Scientist: The target is a DUF7352 domain-containing protein from Bacteroidota, possibly just one domain of it: MNTIHKFILPMKEESTITMPFGARIIKGENQEGFVAIWAIINTAAPSVDRHFRLYKTGQEIKETPEKLVFIGRADIHVGMDIGMHIFELI

The starting binder is a nanobody, numbered sequentially along its chain: EVQLQESGGGLVQAGGSLRLSCAASGSISSLRAIGWYRQAPGKQREVVAVIYSDGDTWYVDSVKGRFTISRDNAKNTVYLQMNSLKPEDTAVYYCNVQRSYVSDSPEWGKGTLVTVSS

Co-folded model of the target and the binder:
């Protein structure tokens, strides 16, 4: 069955999330203190590991930028002081 | 499923300290992460600090150097030591588990009120 699942990223620069194979990420943001991503998934698909990066504005990006796919921005502080940028590493 | 209960809030003068407790109904050693969150009146709930199963911690910049998150696996409790409190730290504080995925919005407890007077 195809449906939308929500995944919570740890508050770490690098993280790995187990997701159904072929999951299509559609959004990423801060939701009530959780850095969340949403993906269209198939519930029958086998699990695979997907790799993510969180970077603040001004933070050095050590990865080759062409390997990063932007997902969204998580505004952790009220008033948009410094946000976290959510990427998948391909 | 592990249930969490917040305690330790109160009224404190600016510059003072409080220690919040997050008591779990079961083992916390296998949970990916437990975090402290806060919500001031009229504002969205925001993450304050997180402790992970491997011992790593994360803090929002506004509390770094003042707040310390810790856990006691034997007591199944997570603590937030809050030092050098400021009026802007006034909020209801919540603890919650940070799982890898959820079906919908997380459930929140009643929280514990922290009021910092100037």
């Amino acid at each position: 069955m195809n449906t939308i699942h929500k995944f919570i990223l740890p508050m770490k620069e690098e993280s790995t999330i187990t997701m159904p194979f072929g999951a299509r990420i559609i959004k990423g943001e801060n939701q009530e203190g959780f850095v969340a991503i949403w993906a269209i998934i198939n519930t029958a698909a086998p699990s695979v590991d997907r790799h993510f990066r969180l970077y603040k504005t001004g933070q050095e990006i050590k990865e080759t930028p062409e390997k990063l796919v932007f997902i969204g921005r998580a505004d952790i502080h009220v008033g948009m002081d410094i946000g976290m940028h959510i990427f998948e590493l391909i | 499923e592990v249930q969490l209960q917040e305690s330790g809030g109160g009224l404190v003068q600016a510059g003072g300290s409080l220690r919040l407790s997050c008591a779990a109904s079961g083992s916390i050693s296998s949970l990916r992460a437990i975090g402290w969150y806060r919500q001031a009146p009229g504002k969205q709930r925001e993450v304050v600090a997180v402790i992970y199963s491997d011992g790593d911690t994360w803090y929002v910049d506004s509390v770094k150097g003042r707040f310390t998150i810790s856990r006691d696996n034997a007591k199944n409790t997570v603590y937030l030591q809050m030092n050098s409190l400021k009026p802007e730290d006034t909020a209801v504080y919540y603890c919650n588990v940070q799982r890898s995925y959820v079906s919908d919005s997380p459930e929140w407890g009643k929280g514990t009120l922290v009021t910092v007077s100037s």

Colleague: Every structure and outcome here is a computed prediction, with no measured affinity behind it.

Scientist: What is the net effect on binding of W58I+V97Y+V102Y?

Colleague: A large predicted loss. In the starting binder, W58 in CDR2 rests on target M11, while in CDR3, V97 grazes target F34 and V102 pairs its backbone with target K6. The mutant has no reliable pose, and no single mutation can be blamed.

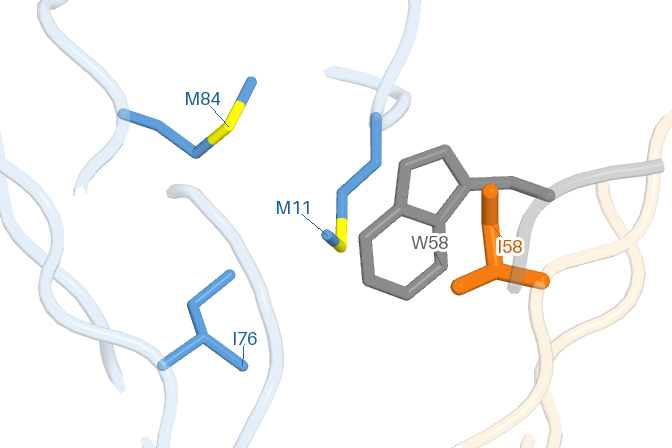
W58I near target M11, I76 and M84, with the old side chain gray, the new one orange and target residues blue. The close-ups each come from a single predicted structure, whose polar contacts are dashed; the description keeps to bonds found in a majority of the models.

Scientist: What happens with W58Y alone?

Colleague: Binding probably deteriorates. Tyrosine offers target M11 a smaller ring than tryptophan, which may matter in this sequence, but there is no dependable pose to inspect. The starting design remains the parent sequence.

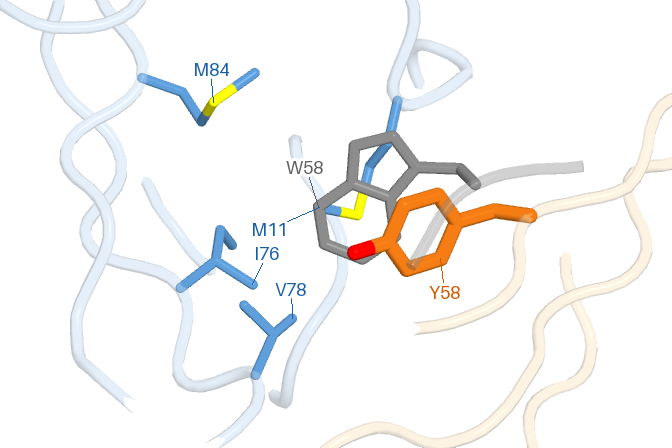
W58Y near target M11, I76, V78 and M84.

Scientist: Up, down or flat: how does D56Y affect binding?

Colleague: Up, in the prediction. This CDR2 aspartate forms a salt bridge with target K12. Tyrosine gives that up, but lies against target P10, M11 and K12 and hydrogen-bonds to the M11 backbone, which seems to suit this loop better. The pose also shifts, bringing binder A33 onto target F34. This becomes the parent sequence.

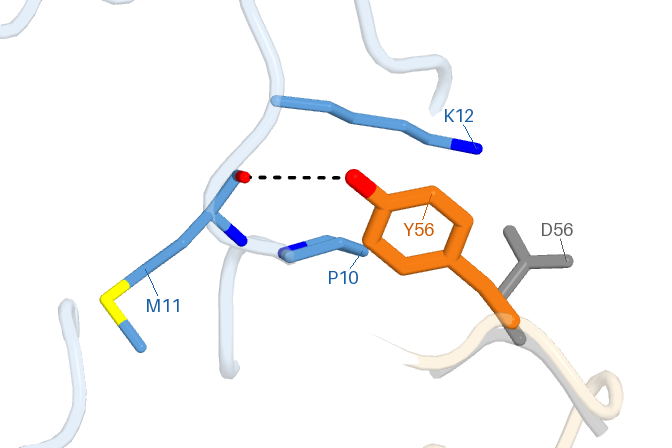
D56Y beside target P10, M11 and K12, with the old binder laid onto the new pose.

Scientist: Would R32K+Y56D+V102T make binding worse or better?

Colleague: Much worse, as modelled. In CDR1, K32 touches target I8 just as arginine does. D56 trades the tyrosine's packing and hydrogen bond for the salt bridge to target K12, and T102 loses valine's backbone bond to target K6. Undoing D56Y plausibly contributes, though it isn't isolated here.

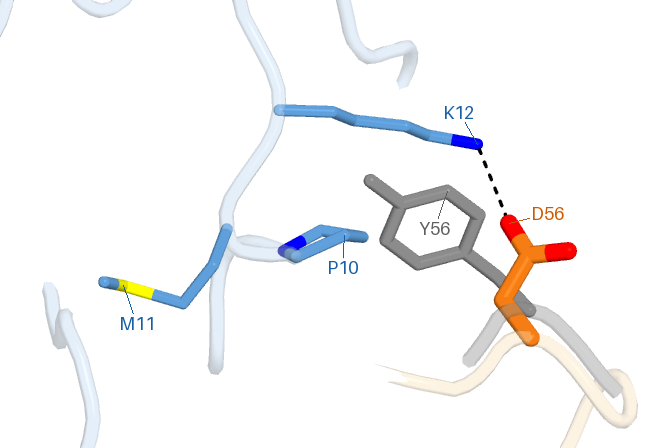
Y56D beside target P10, M11 and K12.

Scientist: Does S105G give a stronger or weaker binder?

Colleague: Weaker, by prediction. S105 in CDR3 sits against target E32, whereas glycine only brushes target K6 and Q31. Binder P106 picks up E32, but binder V102 loses its bond to K6. Glycine may loosen the loop in this context.

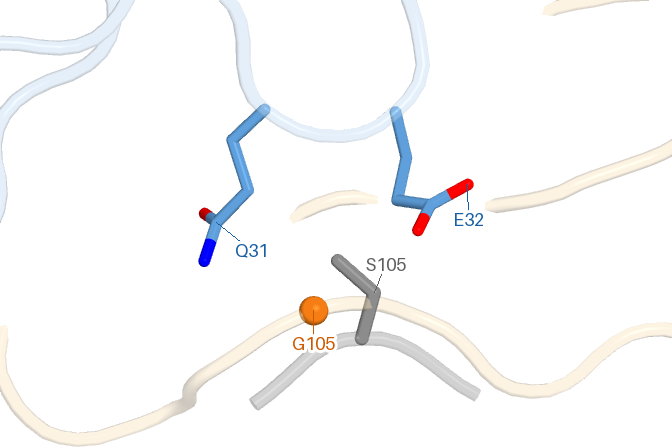
S105G near target Q31 and E32.

Scientist: What is the net effect of G35N?

Colleague: A predicted loss. G35 in CDR1 hardly reaches target F34. Asparagine does press on that ring, but binder Y37 loses it, and CDR3's backbone bonds rearrange. The added side chain may displace a better partner for F34.

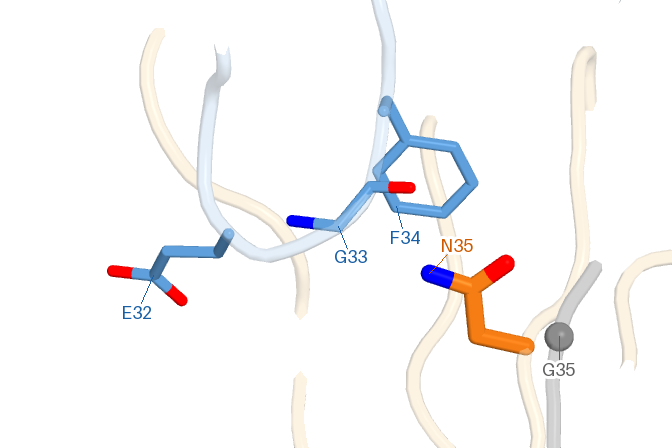
G35N near target E32, G33 and F34.

Scientist: What happens when the binder carries D54W?

Colleague: Binding probably deteriorates sharply. D54 in CDR2 only skims target K12 in this parent sequence, and the mutant has no trustworthy pose. A small acid may suit the nearby lysine better than a bulky ring, but so faint a contact doesn't explain the size of the loss.

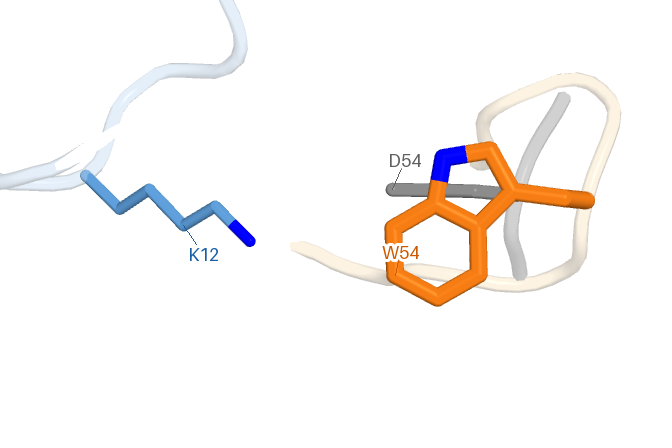
D54W near target K12, with the mutant laid onto the earlier design's pose.

Scientist: Up, down or flat for S103P?

Colleague: Predicted down. The backbone of S103 in CDR3 hydrogen-bonds to target Q31. Proline keeps no lasting contact, and binder Y101 comes off target F7. With a constrained backbone and no amide hydrogen, proline may fit this loop poorly.

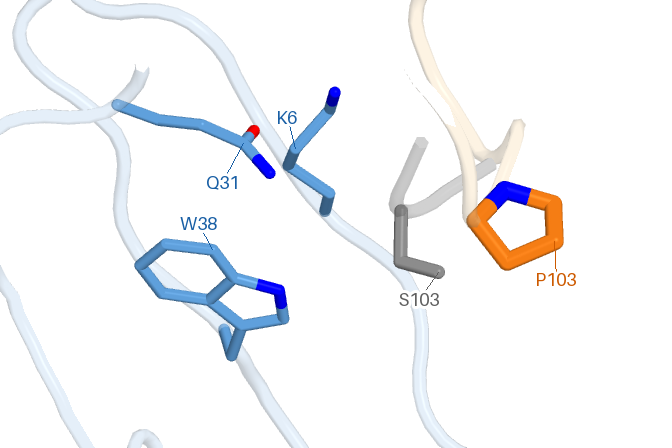
S103P near target K6, Q31 and W38.

Scientist: Would T57I+W58Y+S105G be worse or better?

Colleague: Better, according to the prediction, so it becomes the parent sequence. CDR2 position 57 has no stable target contact with either side chain. Y58 covers target M11 and V78 as tryptophan does, and G105 reduces serine's contact with target E32 to a light touch. In the framework, Y37 moves its hydrogen bond from the backbone of target E32 to G33, and V47 gains target V78.

W58Y and S105G each fare worse alone, W58Y in the starting sequence, so context matters. T57I is never tested alone, and the credit stays with the combination.

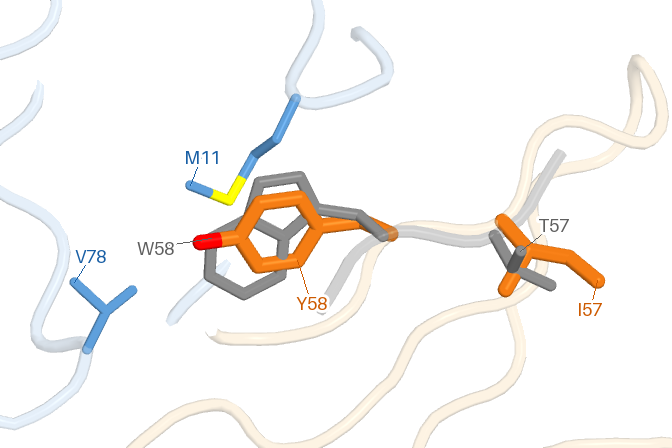
W58Y and T57I near target M11 and V78.

Scientist: Is Q98R a stronger or weaker binder?

Colleague: Predicted to be far weaker. Q98 in CDR3 hydrogen-bonds to target K6 and Q31 and nestles against target I8 and F34. Arginine keeps that packing and bonds to the Q31 backbone, but puts a positive charge beside K6, while binder P106 loses F34. Charge repulsion is a likely cause.

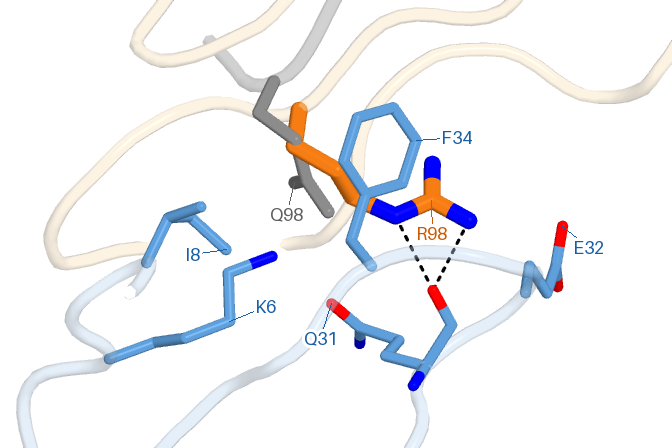
Q98R among target K6, I8, Q31, E32 and F34.

Scientist: What is the net effect of Y52R+S100N+Y101L?

Colleague: A large computed loss, with no credible pose. In the parent sequence, Y52 in CDR2 covers target I8 and P10. In CDR3, S100 just reaches target K6, while Y101 lies on target H5 and F7 and pairs backbones with K6. Removing both rings could strip useful packing, but the effects can't be separated.

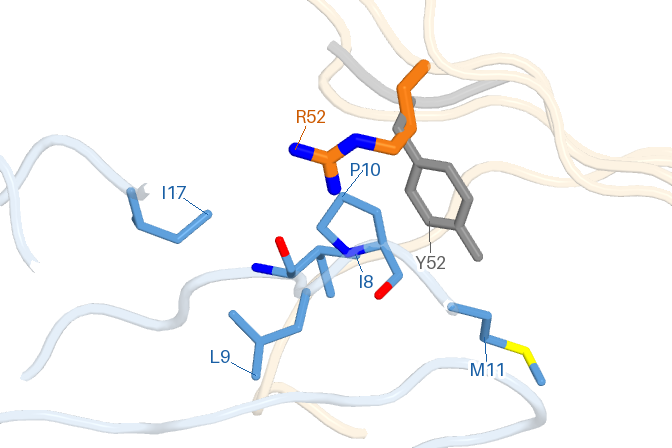
Y52R near target I8, L9, P10 and M11, with the mutant laid onto the earlier design's pose.

Scientist: What happens with Y56W?

Colleague: Binding probably falls steeply. Tryptophan still meets target P10 and K12, but the hydrogen bond to the target M11 backbone disappears. That suggests a ring alone isn't enough and the tyrosine's hydroxyl matters.

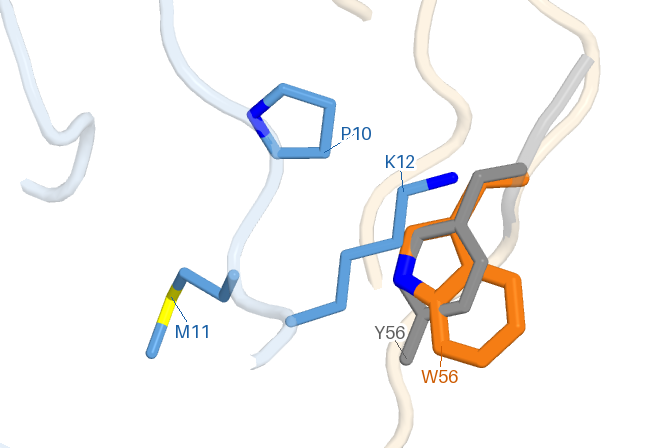
Y56W beside target P10, M11 and K12.

Scientist: Up, down or flat for Y56D by itself?

Colleague: Far down, as predicted. Aspartate restores the salt bridge with target K12 but gives up target P10 and the bond to the M11 backbone. Exposed salt bridges compete with water, so this one may be poor compensation.

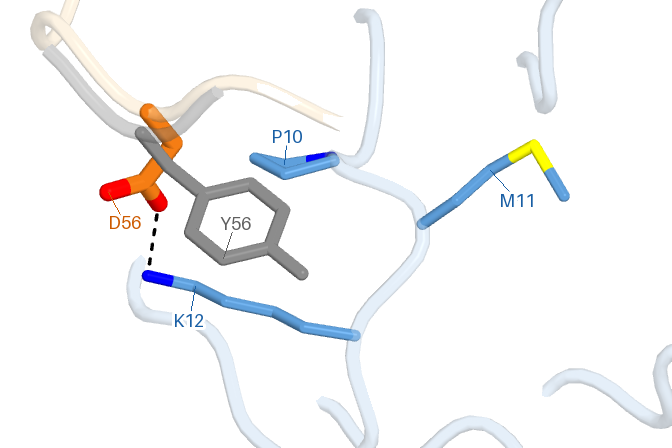
Y56D beside target P10, M11 and K12.

Scientist: Would I34T make binding worse or better?

Colleague: Better, in the model, and it is carried into the parent sequence. Neither side chain at this CDR1 position holds a contact with the target, though framework W108 gains packing against target E32. The effect may be indirect, and the contacts don't settle it.

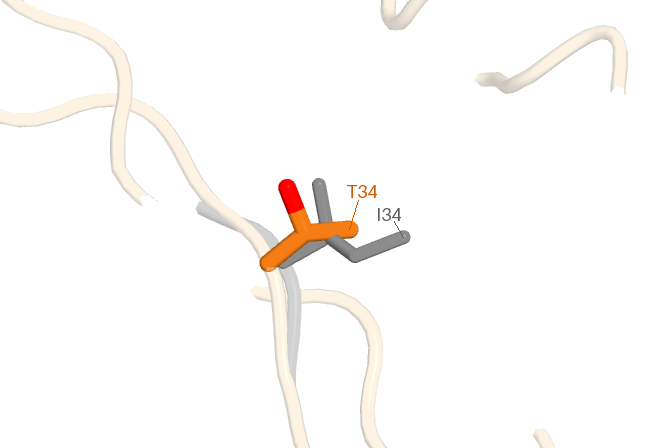
I34T, with no target residue close enough to be drawn.

Scientist: On that background, is Y56D stronger or weaker?

Colleague: Again much weaker, by prediction. D56 touches target P10 and forms a salt bridge with target K12, but binder D54 loses its own bridge to that lysine. The bond to the target M11 backbone goes too, a loss common to every replacement of this tyrosine.

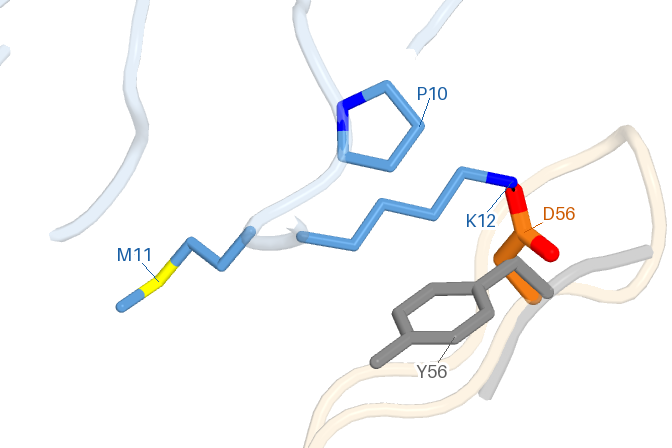
Y56D beside target P10, M11 and K12.

Scientist: What is the net effect of Y58H?

Colleague: A large predicted loss. Y58 spans target M11 and V78. Histidine keeps only M11, and framework E46 also loses V78. The smaller, more polar ring probably covers this hydrophobic patch less well.

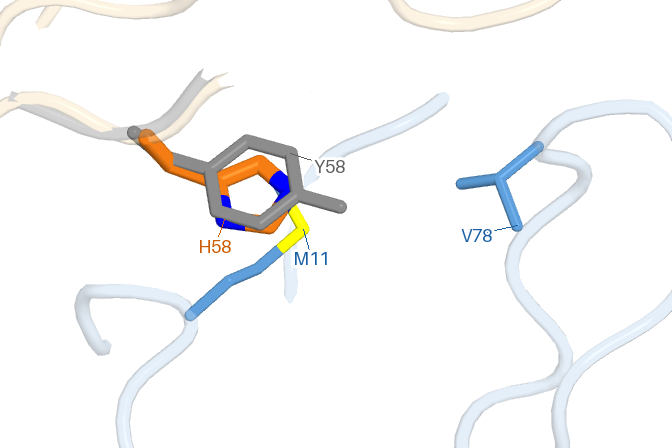
Y58H near target M11 and V78.

Scientist: What happens with D104E?

Colleague: Binding probably stays level, so the parent sequence is unchanged. D104 in CDR3 bonds to target Q31 through its backbone, while glutamate only grazes target K6 and Q31. The charge is preserved, and that bond seems dispensable here.

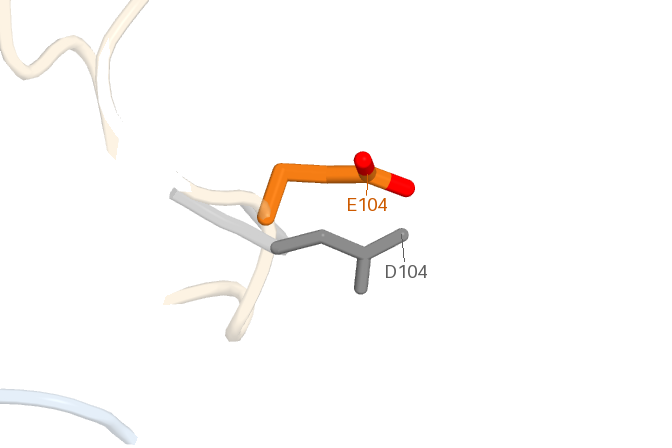
D104E, with no target residue close enough to be drawn.

Scientist: Up, down or flat for Y101I+G105Q+P106Y?

Colleague: Well down, in the prediction, with a shifted pose. All three are in CDR3. I101 leaves target H5 and F7 for I17, and its backbone pairing moves from target K6 to I8. Q105 lacks even glycine's light contacts. Y106 keeps proline's contact with target F34, swaps E32 for I8 and hydrogen-bonds to K6. Elsewhere, binder A33 loses target F34 and binder Y37 loses its bond to target G33. The loop may be out of register, but no one mutation is isolated.

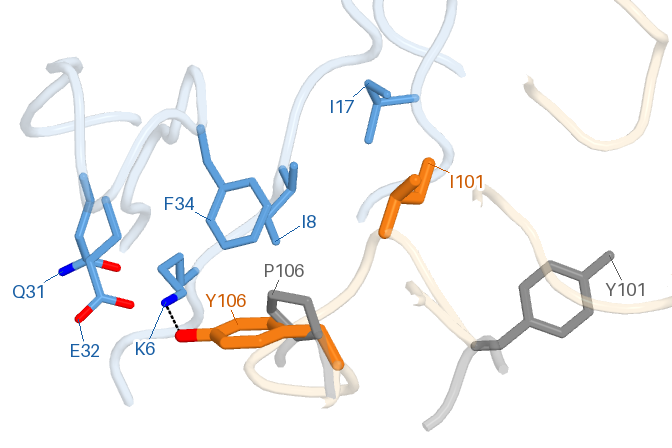
Y101I and P106Y near target K6, I8, I17 and F34, with the old binder laid onto the new pose.

Scientist: Which design is best overall?

Colleague: The one carrying I34T+D56Y+T57I+W58Y+S105G, which has a confidently modelled interface and is predicted to bind far better than the start: EVQLQESGGGLVQAGGSLRLSCAASGSISSLRATGWYRQAPGKQREVVAVIYSDGYIYYVDSVKGRFTISRDNAKNTVYLQMNSLKPEDTAVYYCNVQRSYVSDGPEWGKGTLVTVSS

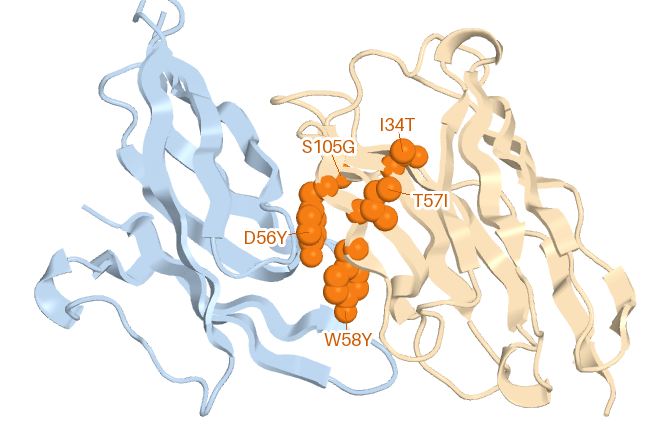
The final complex, with the target pale blue, the binder pale orange and side chains that differ from the start as orange spheres.

Scientist: What does this target want from a binder?

Colleague: The predictions favor aromatic CDR2 side chains along the target's I8 to K12 stretch. Binder Y52 covers target I8, L9 and P10, and binder Y58 spans target M11 and V78. The clearest preference is tyrosine at binder position 56, combining packing with a hydrogen bond to the target M11 backbone. Binder D54 supplies the acid for target K12.

In CDR3, they favor neutral, polar Q98 beside target K6, and a backbone able to bond with target K6 and Q31. The best design also keeps binder Y101 on target H5 and F7, surrounds target F34 with binder A33, Y37, N96, Q98 and P106, and sets framework Q44, E46, V47 and V60 against the target's H77 to G79 stretch.

In the binder, the predictions argue against aspartate or tryptophan at 56, tryptophan at 54, histidine at 58, arginine at 98, proline at 103 and asparagine in place of G35. Positions without direct contact can matter, as threonine at 34 shows, while Y58 and G105 are favored only as part of their combination with I57.